# Shaping a nanobody against a bacterial response regulator

The surface this nanobody covered was formed by two helical stretches and their adjoining loops on a bacterial response regulator transcription factor. It mixed hydrophobic side chains with histidines, small polar groups and several acidic residues.

The target sequence, which may be one domain of the full protein: MKKYKVMIIDDDPVIRELLVINLQAKGYETLAMASGHEALEMFSQTVPDLILLDVMMPDIDGWEVLKIVRDHFEPDEVKILMLTAKNTERDKLIGKSILKADEYVTKPFDLPELFRLIEDLLGEQ

The starting nanobody: QVQLVESGGALVQPGGSLRLSCAASGFDLSRSVMRWYRQAPGKEREWVAGMLFRVDFPSYEDSVKGRFTISRDDARNTVYLQMNSLKPEDTAVYYCNVTPRRYYWGQGTQVTVSS

In silico complex, binder last:
Amino acid sequence: MKKYKVMIIDDDPVIRELLVINLQAKGYETLAMASGHEALEMFSQTVPDLILLDVMMPDIDGWEVLKIVRDHFEPDEVKILMLTAKNTERDKLIGKSILKADEYVTKPFDLPELFRLIEDLLGEQ
Amino acid sequence: QVQLVESGGALVQPGGSLRLSCAASGFDLSRSVMRWYRQAPGKEREWVAGMLFRVDFPSYEDSVKGRFTISRDDARNTVYLQMNSLKPEDTAVYYCNVTPRRYYWGQGTQVTVSS
Repeated sequence: MKKYKVMIIDDDPVIRELLVINLQAKGYETLAMASGHEALEMFSQTVPDLILLDVMMPDIDGWEVLKIVRDHFEPDEVKILMLTAKNTERDKLIGKSILKADEYVTKPFDLPELFRLIEDLLGEQ
Repeated sequence: QVQLVESGGALVQPGGSLRLSCAASGFDLSRSVMRWYRQAPGKEREWVAGMLFRVDFPSYEDSVKGRFTISRDDARNTVYLQMNSLKPEDTAVYYCNVTPRRYYWGQGTQVTVSS
């Protein structure tokens, strides 16, 4: 059962594998990107329904990727969930208010809660 | 209503060149993601090349890298695919697609590479 395409952008291979295994078990089609540059290449090829986007990446950070996605895609076309080690409410508010991320999740994350948020973001059709 | 019209397909000899055009109406290409696909007879449609115009970031499928180049004319709201060193395996109907993925596929333009 493949209904939604979820892209994971995270330079940590452990996080990528964890998310891929669990997303595929839930029936999502997955695309796993190890860097911001890889993600930009994939955006030229296809458009996911949801992006799980790590903030801290060495080449292009997650905030810049978010900006690029919002320059090319509307929030009702592509949902974005940020994965961040940062715990500041100001950073979350700025991201939602100015940069138009849809949700934030702090690492380390609770998988059941993360998946509940993913289902909510993709919603009923 | 968004419409995409592909043109420029022709019969060419191996090693030849063609330039395909994708003209868009109802949508501003300068802020879009533009993608080229192709479909050979009996095959699935496959991605060939794409461009994130806001950041001028082109990408190409491995088999066409160095041979194909995306360019644009913002004044005409048109994207081009310059195809050099054409091979028989490039024979296909070529389609363009623009963000979001809800846009329709047009009729495409036939490229045939044959002696």

All structures and outcomes here were computed, with each verdict drawn from a predicted interface rather than an experiment. Residues are numbered sequentially along each chain, not by an antibody scheme.

At the start, the nanobody's CDR2 loop lay across target residues from His37 to Phe43 and from Ile68 to His72. CDR1 met the target's Ser44, Gln45, His72 and Phe73, while CDR3 reached its Phe73 and Glu77. Two nanobody framework residues, Tyr37 and Trp47, hydrogen-bonded to the target backbone at Gln45 and Ser44, respectively. Each variant was made by mutating the best nanobody so far, called the template, and was compared with it.

The first variant was S32R+V55I. Ser32 in CDR1 had only grazed the target's His72, and Val55 in CDR2 had rested against its Ile68. Predicted binding was improved, and this became the template. Arg32 formed a salt bridge with target Glu77, while Ile55 kept the Ile68 contact with a slightly larger side chain. The charge pair was a plausible source of the gain, but the two mutations were not tested separately.

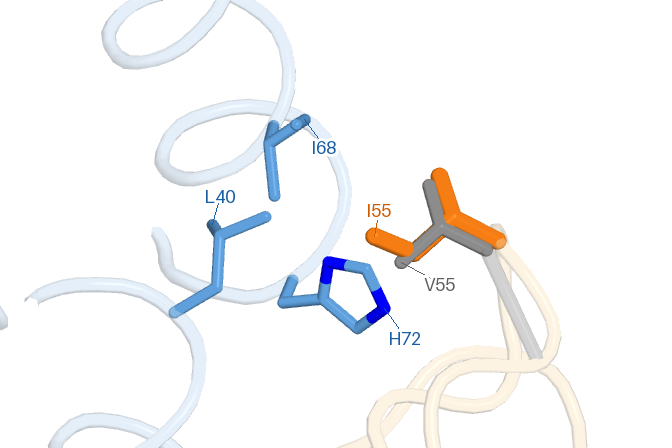
V55I with target Leu40, Ile68 and His72, showing the old side chain in gray, the new one in orange and target residues in blue. Each close-up shows one of several predicted models, with close polar atoms joined by dashes; the description keeps to bonds found in a majority of the models.

P100K+R101G changed adjacent positions in CDR3, where Pro100 had leaned on target Phe73 and Glu77, and Arg101 had made only glancing contact with Glu77. The pair came out ahead in the prediction and was kept. Lys100 hardly reached Glu77, but the backbone of Gly101 hydrogen-bonded to it. Removing a proline and adding a glycine may have freed the loop to present its backbone to this acidic residue.

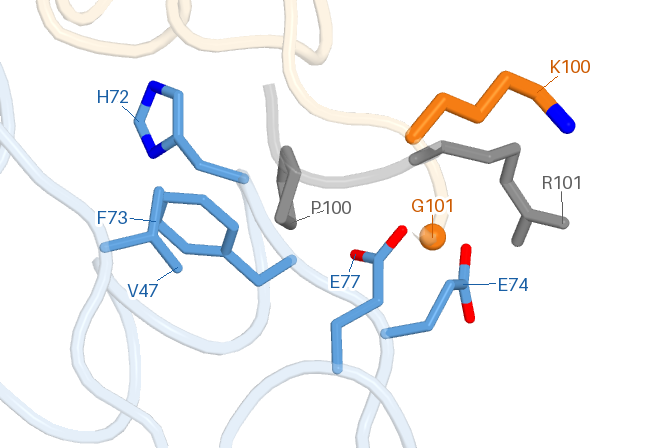
P100K+R101G with target Val47, His72, Phe73, Glu74 and Glu77.

S59T added a methyl group to a CDR2 serine that had brushed target Glu41 and Ser44. The mutation was predicted to be neutral, and the template stayed as it was. Thr59 sat against Glu41 and hydrogen-bonded to Ser44, contacts that apparently added little.

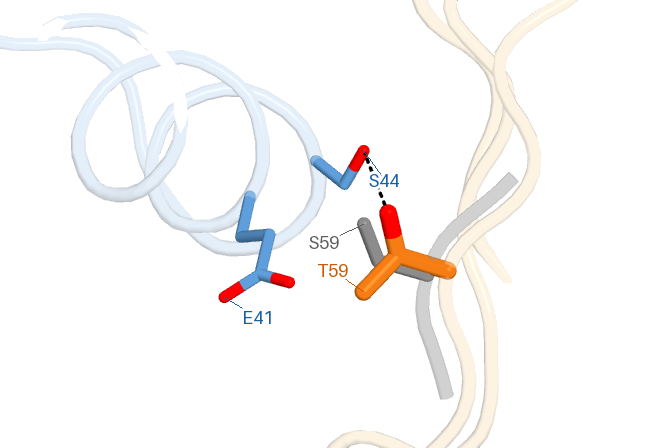
S59T beside target Glu41 and Ser44.

T99F put an aromatic ring in CDR3, where the template's Thr99 had touched target Val47. The variant was expected to be a stronger binder and was carried forward. Phe99 spanned target Val47, Phe73 and Glu77, and the nanobody's Tyr103 gained a hydrogen bond to the Val47 backbone. The ring probably covered a hydrophobic patch that threonine was too small to fill.

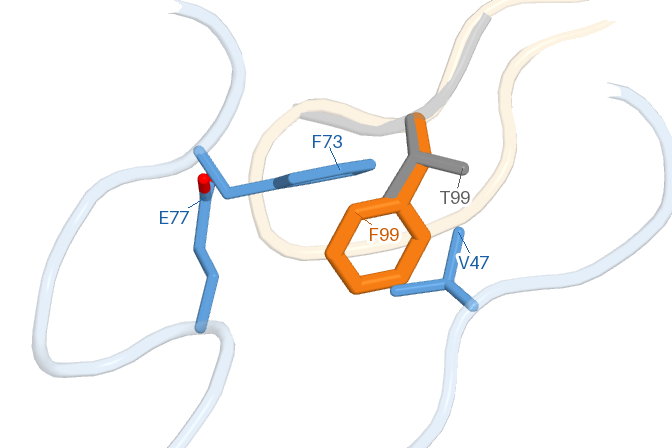
T99F with target Val47, Phe73 and Glu77.

R31L+G50Q altered two residues with only faint contacts, Arg31 near target Asp71 and His72, and Gly50 near target Ser44. Predicted binding was greatly reduced, and the pair was dropped. The nanobody could no longer be placed reliably on the target. Glutamine may have lacked room where glycine had been, or the lost positive charge may have mattered near an acidic surface.

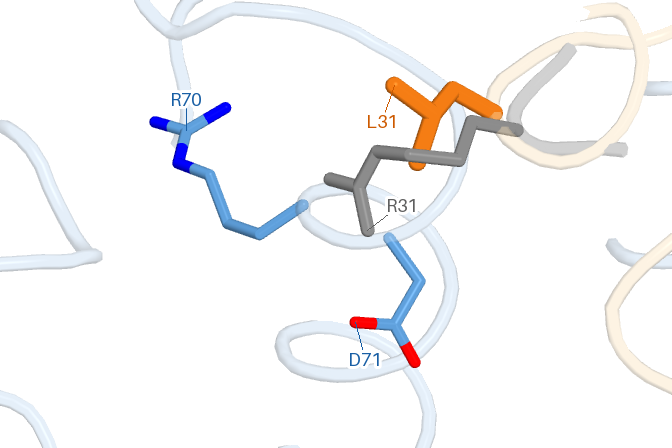
R31L, with the variant laid onto the earlier design's pose, near target Arg70 and Asp71.

F99W+Y103L replaced two CDR3 aromatics. Phe99 had contacted target Val47, Phe73 and Glu77, while Tyr103 had lain against Val47 and bonded to its backbone. This variant came out far behind in the prediction and was set aside. Trp99 still met Val47 and Phe73 but not Glu77, Leu103 had no consistent partner, and the nanobody's Leu52 lost touch with target Ser44. An oversized ring at one position, a missing ring at the other, or both could have spoiled the fit.

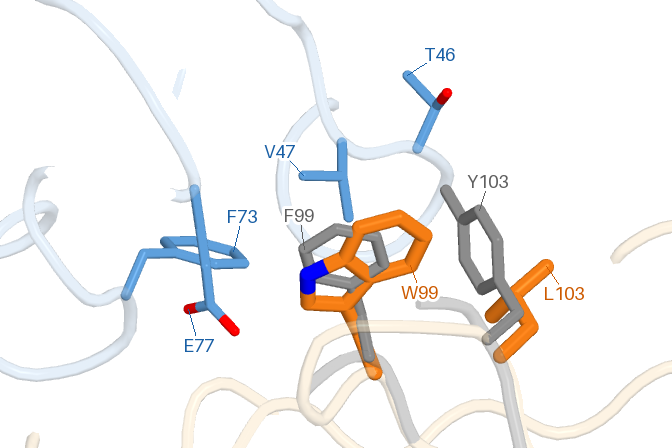
F99W+Y103L with target Thr46, Val47, Phe73 and Glu77.

R54K exchanged one basic residue for another in CDR2. Arg54 had lain along target Asp71 and His72, with a backbone hydrogen bond to the histidine. Predicted binding was unchanged, so arginine stayed. Lysine reproduced all of these contacts, suggesting that either long, positively charged side chain could serve.

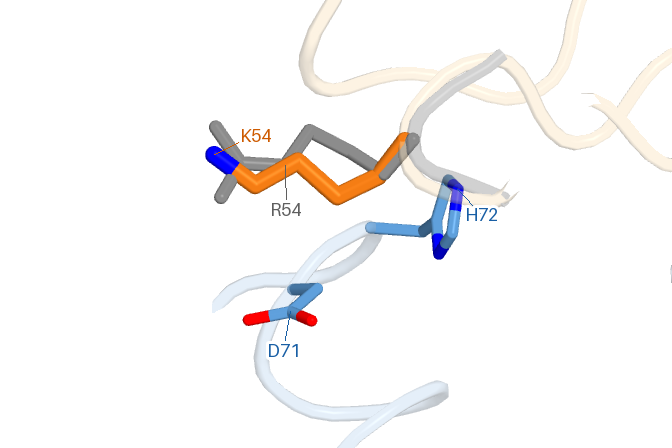
R54K beside target Asp71 and His72.

F57Q put a polar amide in place of a CDR2 ring that had covered target His37, Leu40 and Glu41. It was predicted to be harmful and was not kept. Gln57 only skimmed the target's Leu40, Glu41 and Ser44. It probably lacked the broad, flat face needed to lie against this helix.

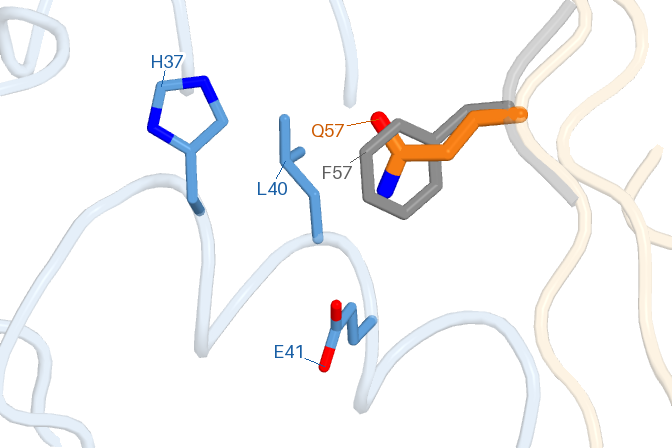
F57Q with target His37, Leu40 and Glu41.

L52F enlarged a CDR2 leucine that had nestled against target Phe43, Ser44 and His72. The prediction rated it harmless but no better, and leucine remained. Phe52 contacted target Leu40, Phe43, Ile68 and His72, while the nanobody's Arg54 lost its backbone hydrogen bond to His72. Wider hydrophobic coverage may have been offset by a disturbance of the loop.

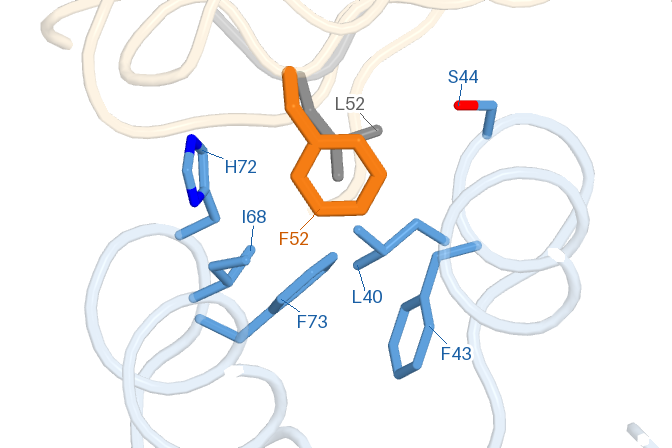
L52F among target Leu40, Phe43, Ser44, Ile68, His72 and Phe73.

Y103F removed the hydroxyl from Tyr103, which had both touched target Val47 and hydrogen-bonded to its backbone. The mutation was predicted to be beneficial and joined the template. Phe103 stayed against Val47 without the hydrogen bond. The contacts alone did not explain the gain, though a hydroxyl can cost more to pull out of water than its bond repays.

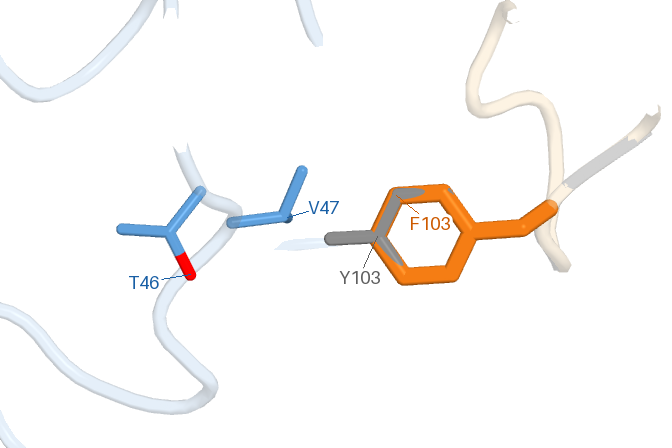
Y103F beside target Thr46 and Val47.

R54K was then tried on this newer template, where Arg54 still met target Asp71 and His72. The variant came out level in the prediction and was not adopted. Lys54 again matched arginine's contacts, and although neighboring Phe53 lost its backbone hydrogen bond to target His72, there was no evident cost.

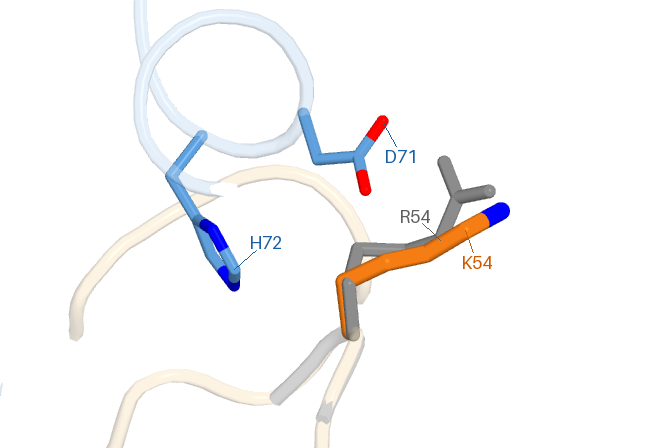
R54K with target Asp71 and His72.

L52I changed the branching of a side chain that now touched target Leu40, Phe43, Ser44 and His72. This variant was expected to be a weaker binder, so Leu52 was retained. Ile52 reached only Leu40 and His72, and the nanobody's Phe53 lost its backbone bond to His72. Since leucine and phenylalanine both reached target Phe43, branching close to the backbone probably gave the less suitable shape here.

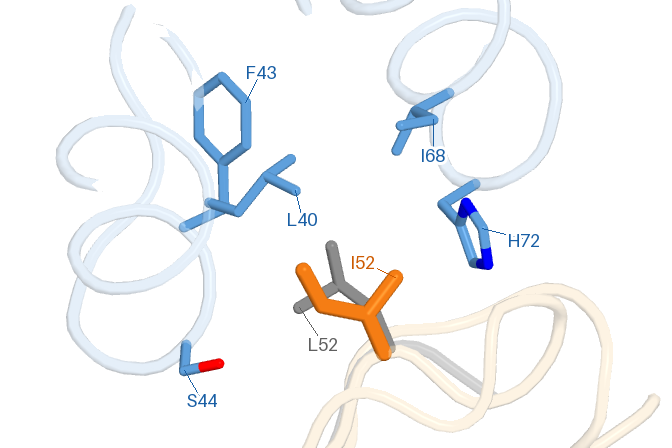
L52I among target Leu40, Phe43, Ser44, Ile68 and His72.

L52T+F57K made two CDR2 positions polar. Leu52 had met target Leu40, Phe43, Ser44 and His72, and Phe57 had met His37, Leu40 and Glu41. The combination was predicted to be strongly deleterious and was discarded. No dependable binding arrangement emerged. Stripping away both hydrophobic partners of target Leu40 was a likely cause, in keeping with the earlier single mutations at these positions.

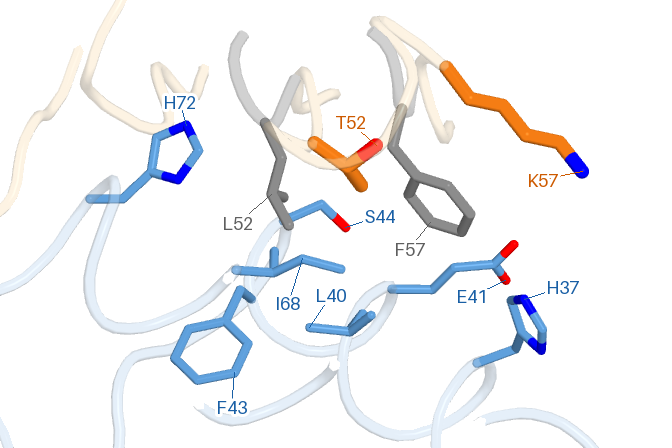
L52T+F57K with target His37, Leu40, Glu41, Phe43, Ser44, Ile68 and His72.

F53V shrank a CDR2 residue whose link to the target had been a backbone hydrogen bond to His72. Predicted binding was improved, making this the new template. Val53 kept that bond. Elsewhere in the nanobody, Ile55 gained contact with target His72 and Ser59 with target Glu41, while Leu52 let go of target Ser44. The benefit was probably indirect, with a smaller side chain allowing the loop to settle differently.

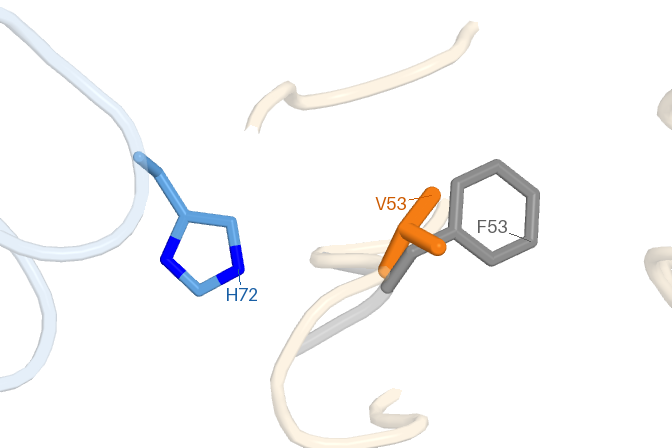
F53V beside target His72.

G50A+F99S combined a larger residue at Gly50, which had grazed target Ser44, with a smaller one at Phe99, which had spanned target Val47, Phe73 and Glu77. The result was expected to be a much weaker binder and was left behind. Ala50 made fuller contact with Ser44, and the nanobody's Ser59 traded target Glu41 for a hydrogen bond to Ser44. Ser99, however, scarcely reached Val47 and Glu77, and nearby Phe103 lost Val47 too. Loss of the CDR3 aromatic contacts seemed the likeliest cause, although a cost from alanine could not be excluded.

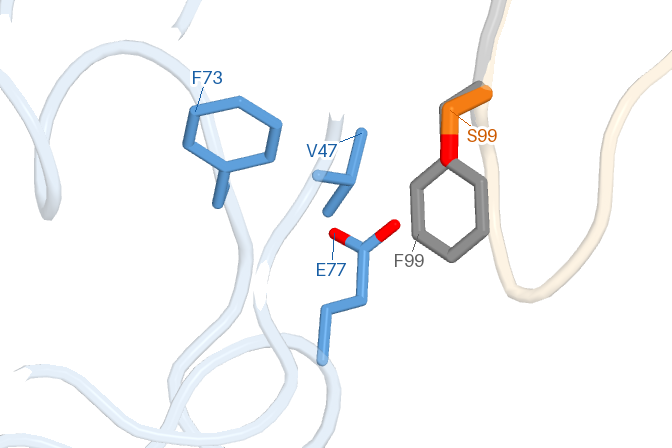
F99S with target Val47, Phe73 and Glu77.

S59N placed an amide where Ser59 had rested on target Glu41. Predicted binding was unchanged, and serine stayed. Asn59 kept that contact and hydrogen-bonded to the Glu41 backbone and to target Ser44. The nanobody's Val33 and Leu52 also picked up Ser44, and its Arg35 met target Gln45. As with threonine, the new hydrogen bonds may simply have replaced bonds to water.

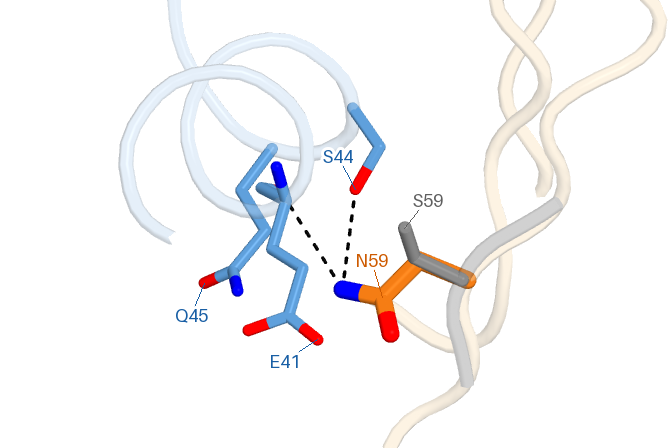
S59N with target Glu41, Ser44 and Gln45.

R32A+R35F replaced two CDR1 arginines. Arg32 had formed salt bridges with target Glu74 and Glu77, while Arg35 had touched target Ser44 and hydrogen-bonded to the backbone there and at Phe43. Predicted binding was sharply reduced, so both were retained. Ala32 merely brushed target His72, and Phe35 lay against target Ser44, Gln45 and Val47 without the hydrogen bonds. The nanobody's Ser59 again shifted from Glu41 to Ser44. The new packing apparently could not replace the lost polar interactions, though each mutation's share was unresolved.

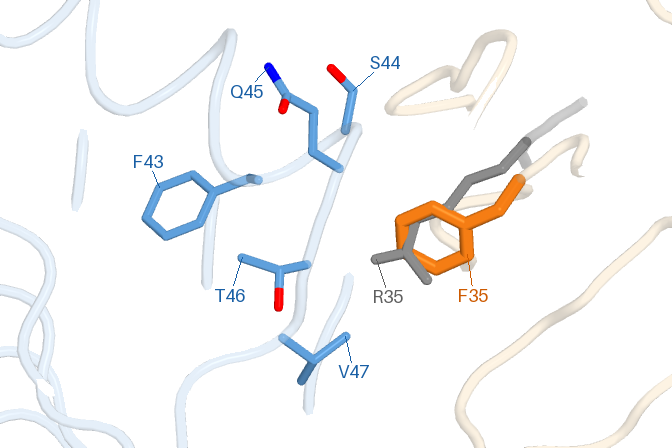
R35F with target Phe43, Ser44, Gln45, Thr46 and Val47.

F57Y added a hydroxyl to the ring covering target His37, Leu40 and Glu41. It was predicted to be neutral, and the template kept phenylalanine. Tyr57 held His37 and Leu40 but not Glu41, and the nanobody's Leu52 regained target Ser44. Set beside the glutamine result, this suggested that the ring itself was what counted.

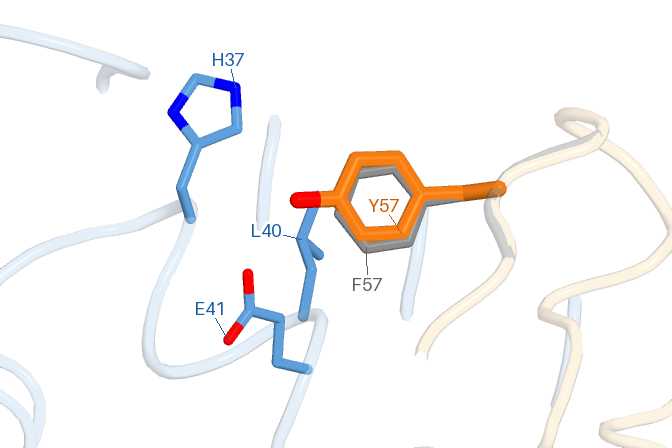
F57Y with target His37, Leu40 and Glu41.

V33W+F57Y paired that same mutation with a tryptophan in CDR1, where Val33 had sat against target His72 and Phe73. The variant fell far behind in the prediction and was rejected. Its position on the target was too uncertain to assign contacts. Because F57Y alone had been neutral on this template, Trp33 was the probable cause, perhaps too bulky for the space valine had occupied.

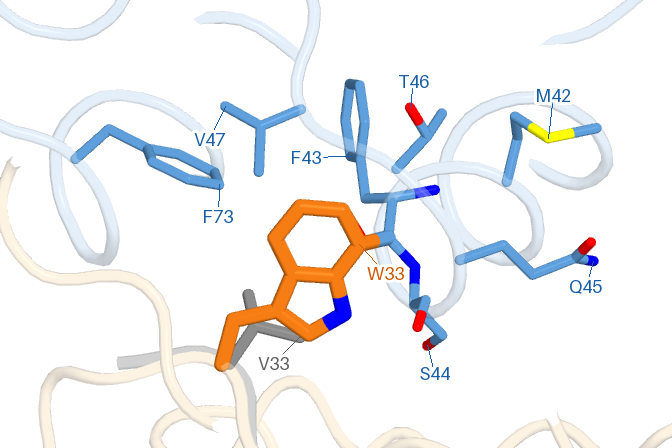
V33W with target Met42 through Val47 and Phe73.

The best design overall was the template established by F53V, carrying S32R+F53V+V55I+T99F+P100K+R101G+Y103F. It came out far ahead of the starting nanobody in the prediction, and its interface was modelled with confidence.

The final sequence: QVQLVESGGALVQPGGSLRLSCAASGFDLSRRVMRWYRQAPGKEREWVAGMLVRIDFPSYEDSVKGRFTISRDDARNTVYLQMNSLKPEDTAVYYCNVFKGRFYWGQGTQVTVSS

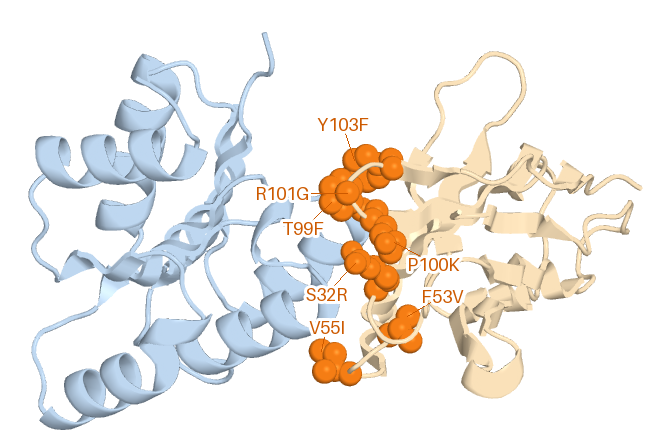
The whole final complex, with the target in pale blue, the nanobody in pale orange and side chains that differ from the start as orange spheres.

Taken together, the predictions favored well-fitted hydrophobic side chains in two areas. In CDR2, leucine or phenylalanine at position 52 and phenylalanine or tyrosine at 57 covered the surface around target Leu40, with Ile55 against target Ile68 and His72. In CDR3, phenylalanines at 99 and 103 covered target Val47, with Phe99 extending to target Phe73. Compact valines were preferred at nanobody positions 33 and 53, both beside target His72.

Around those areas, the favored design paired Arg32 with target Glu74 and Glu77, and offered Glu77 the backbone of Gly101. Its Arg35, Tyr37 and Trp47 hydrogen-bonded to the target backbone from Phe43 to Gln45, although the two framework residues were never varied. Nanobody position 54 accepted arginine or lysine, and extra hydrogen bonds from position 59 brought no predicted gain.

The predictions argued against isoleucine at nanobody position 52, glutamine at 57 and, most likely, a bulky residue at 33. With less certainty, since the mutations came in pairs, they also disfavored removing the CDR1 arginines, enlarging Gly50, or moving to much smaller or larger residues at 99 and a nonaromatic one at 103. What they favored against this target was nonpolar packing of matching size and shape, bordered by backbone hydrogen bonds and a positive charge facing its glutamates.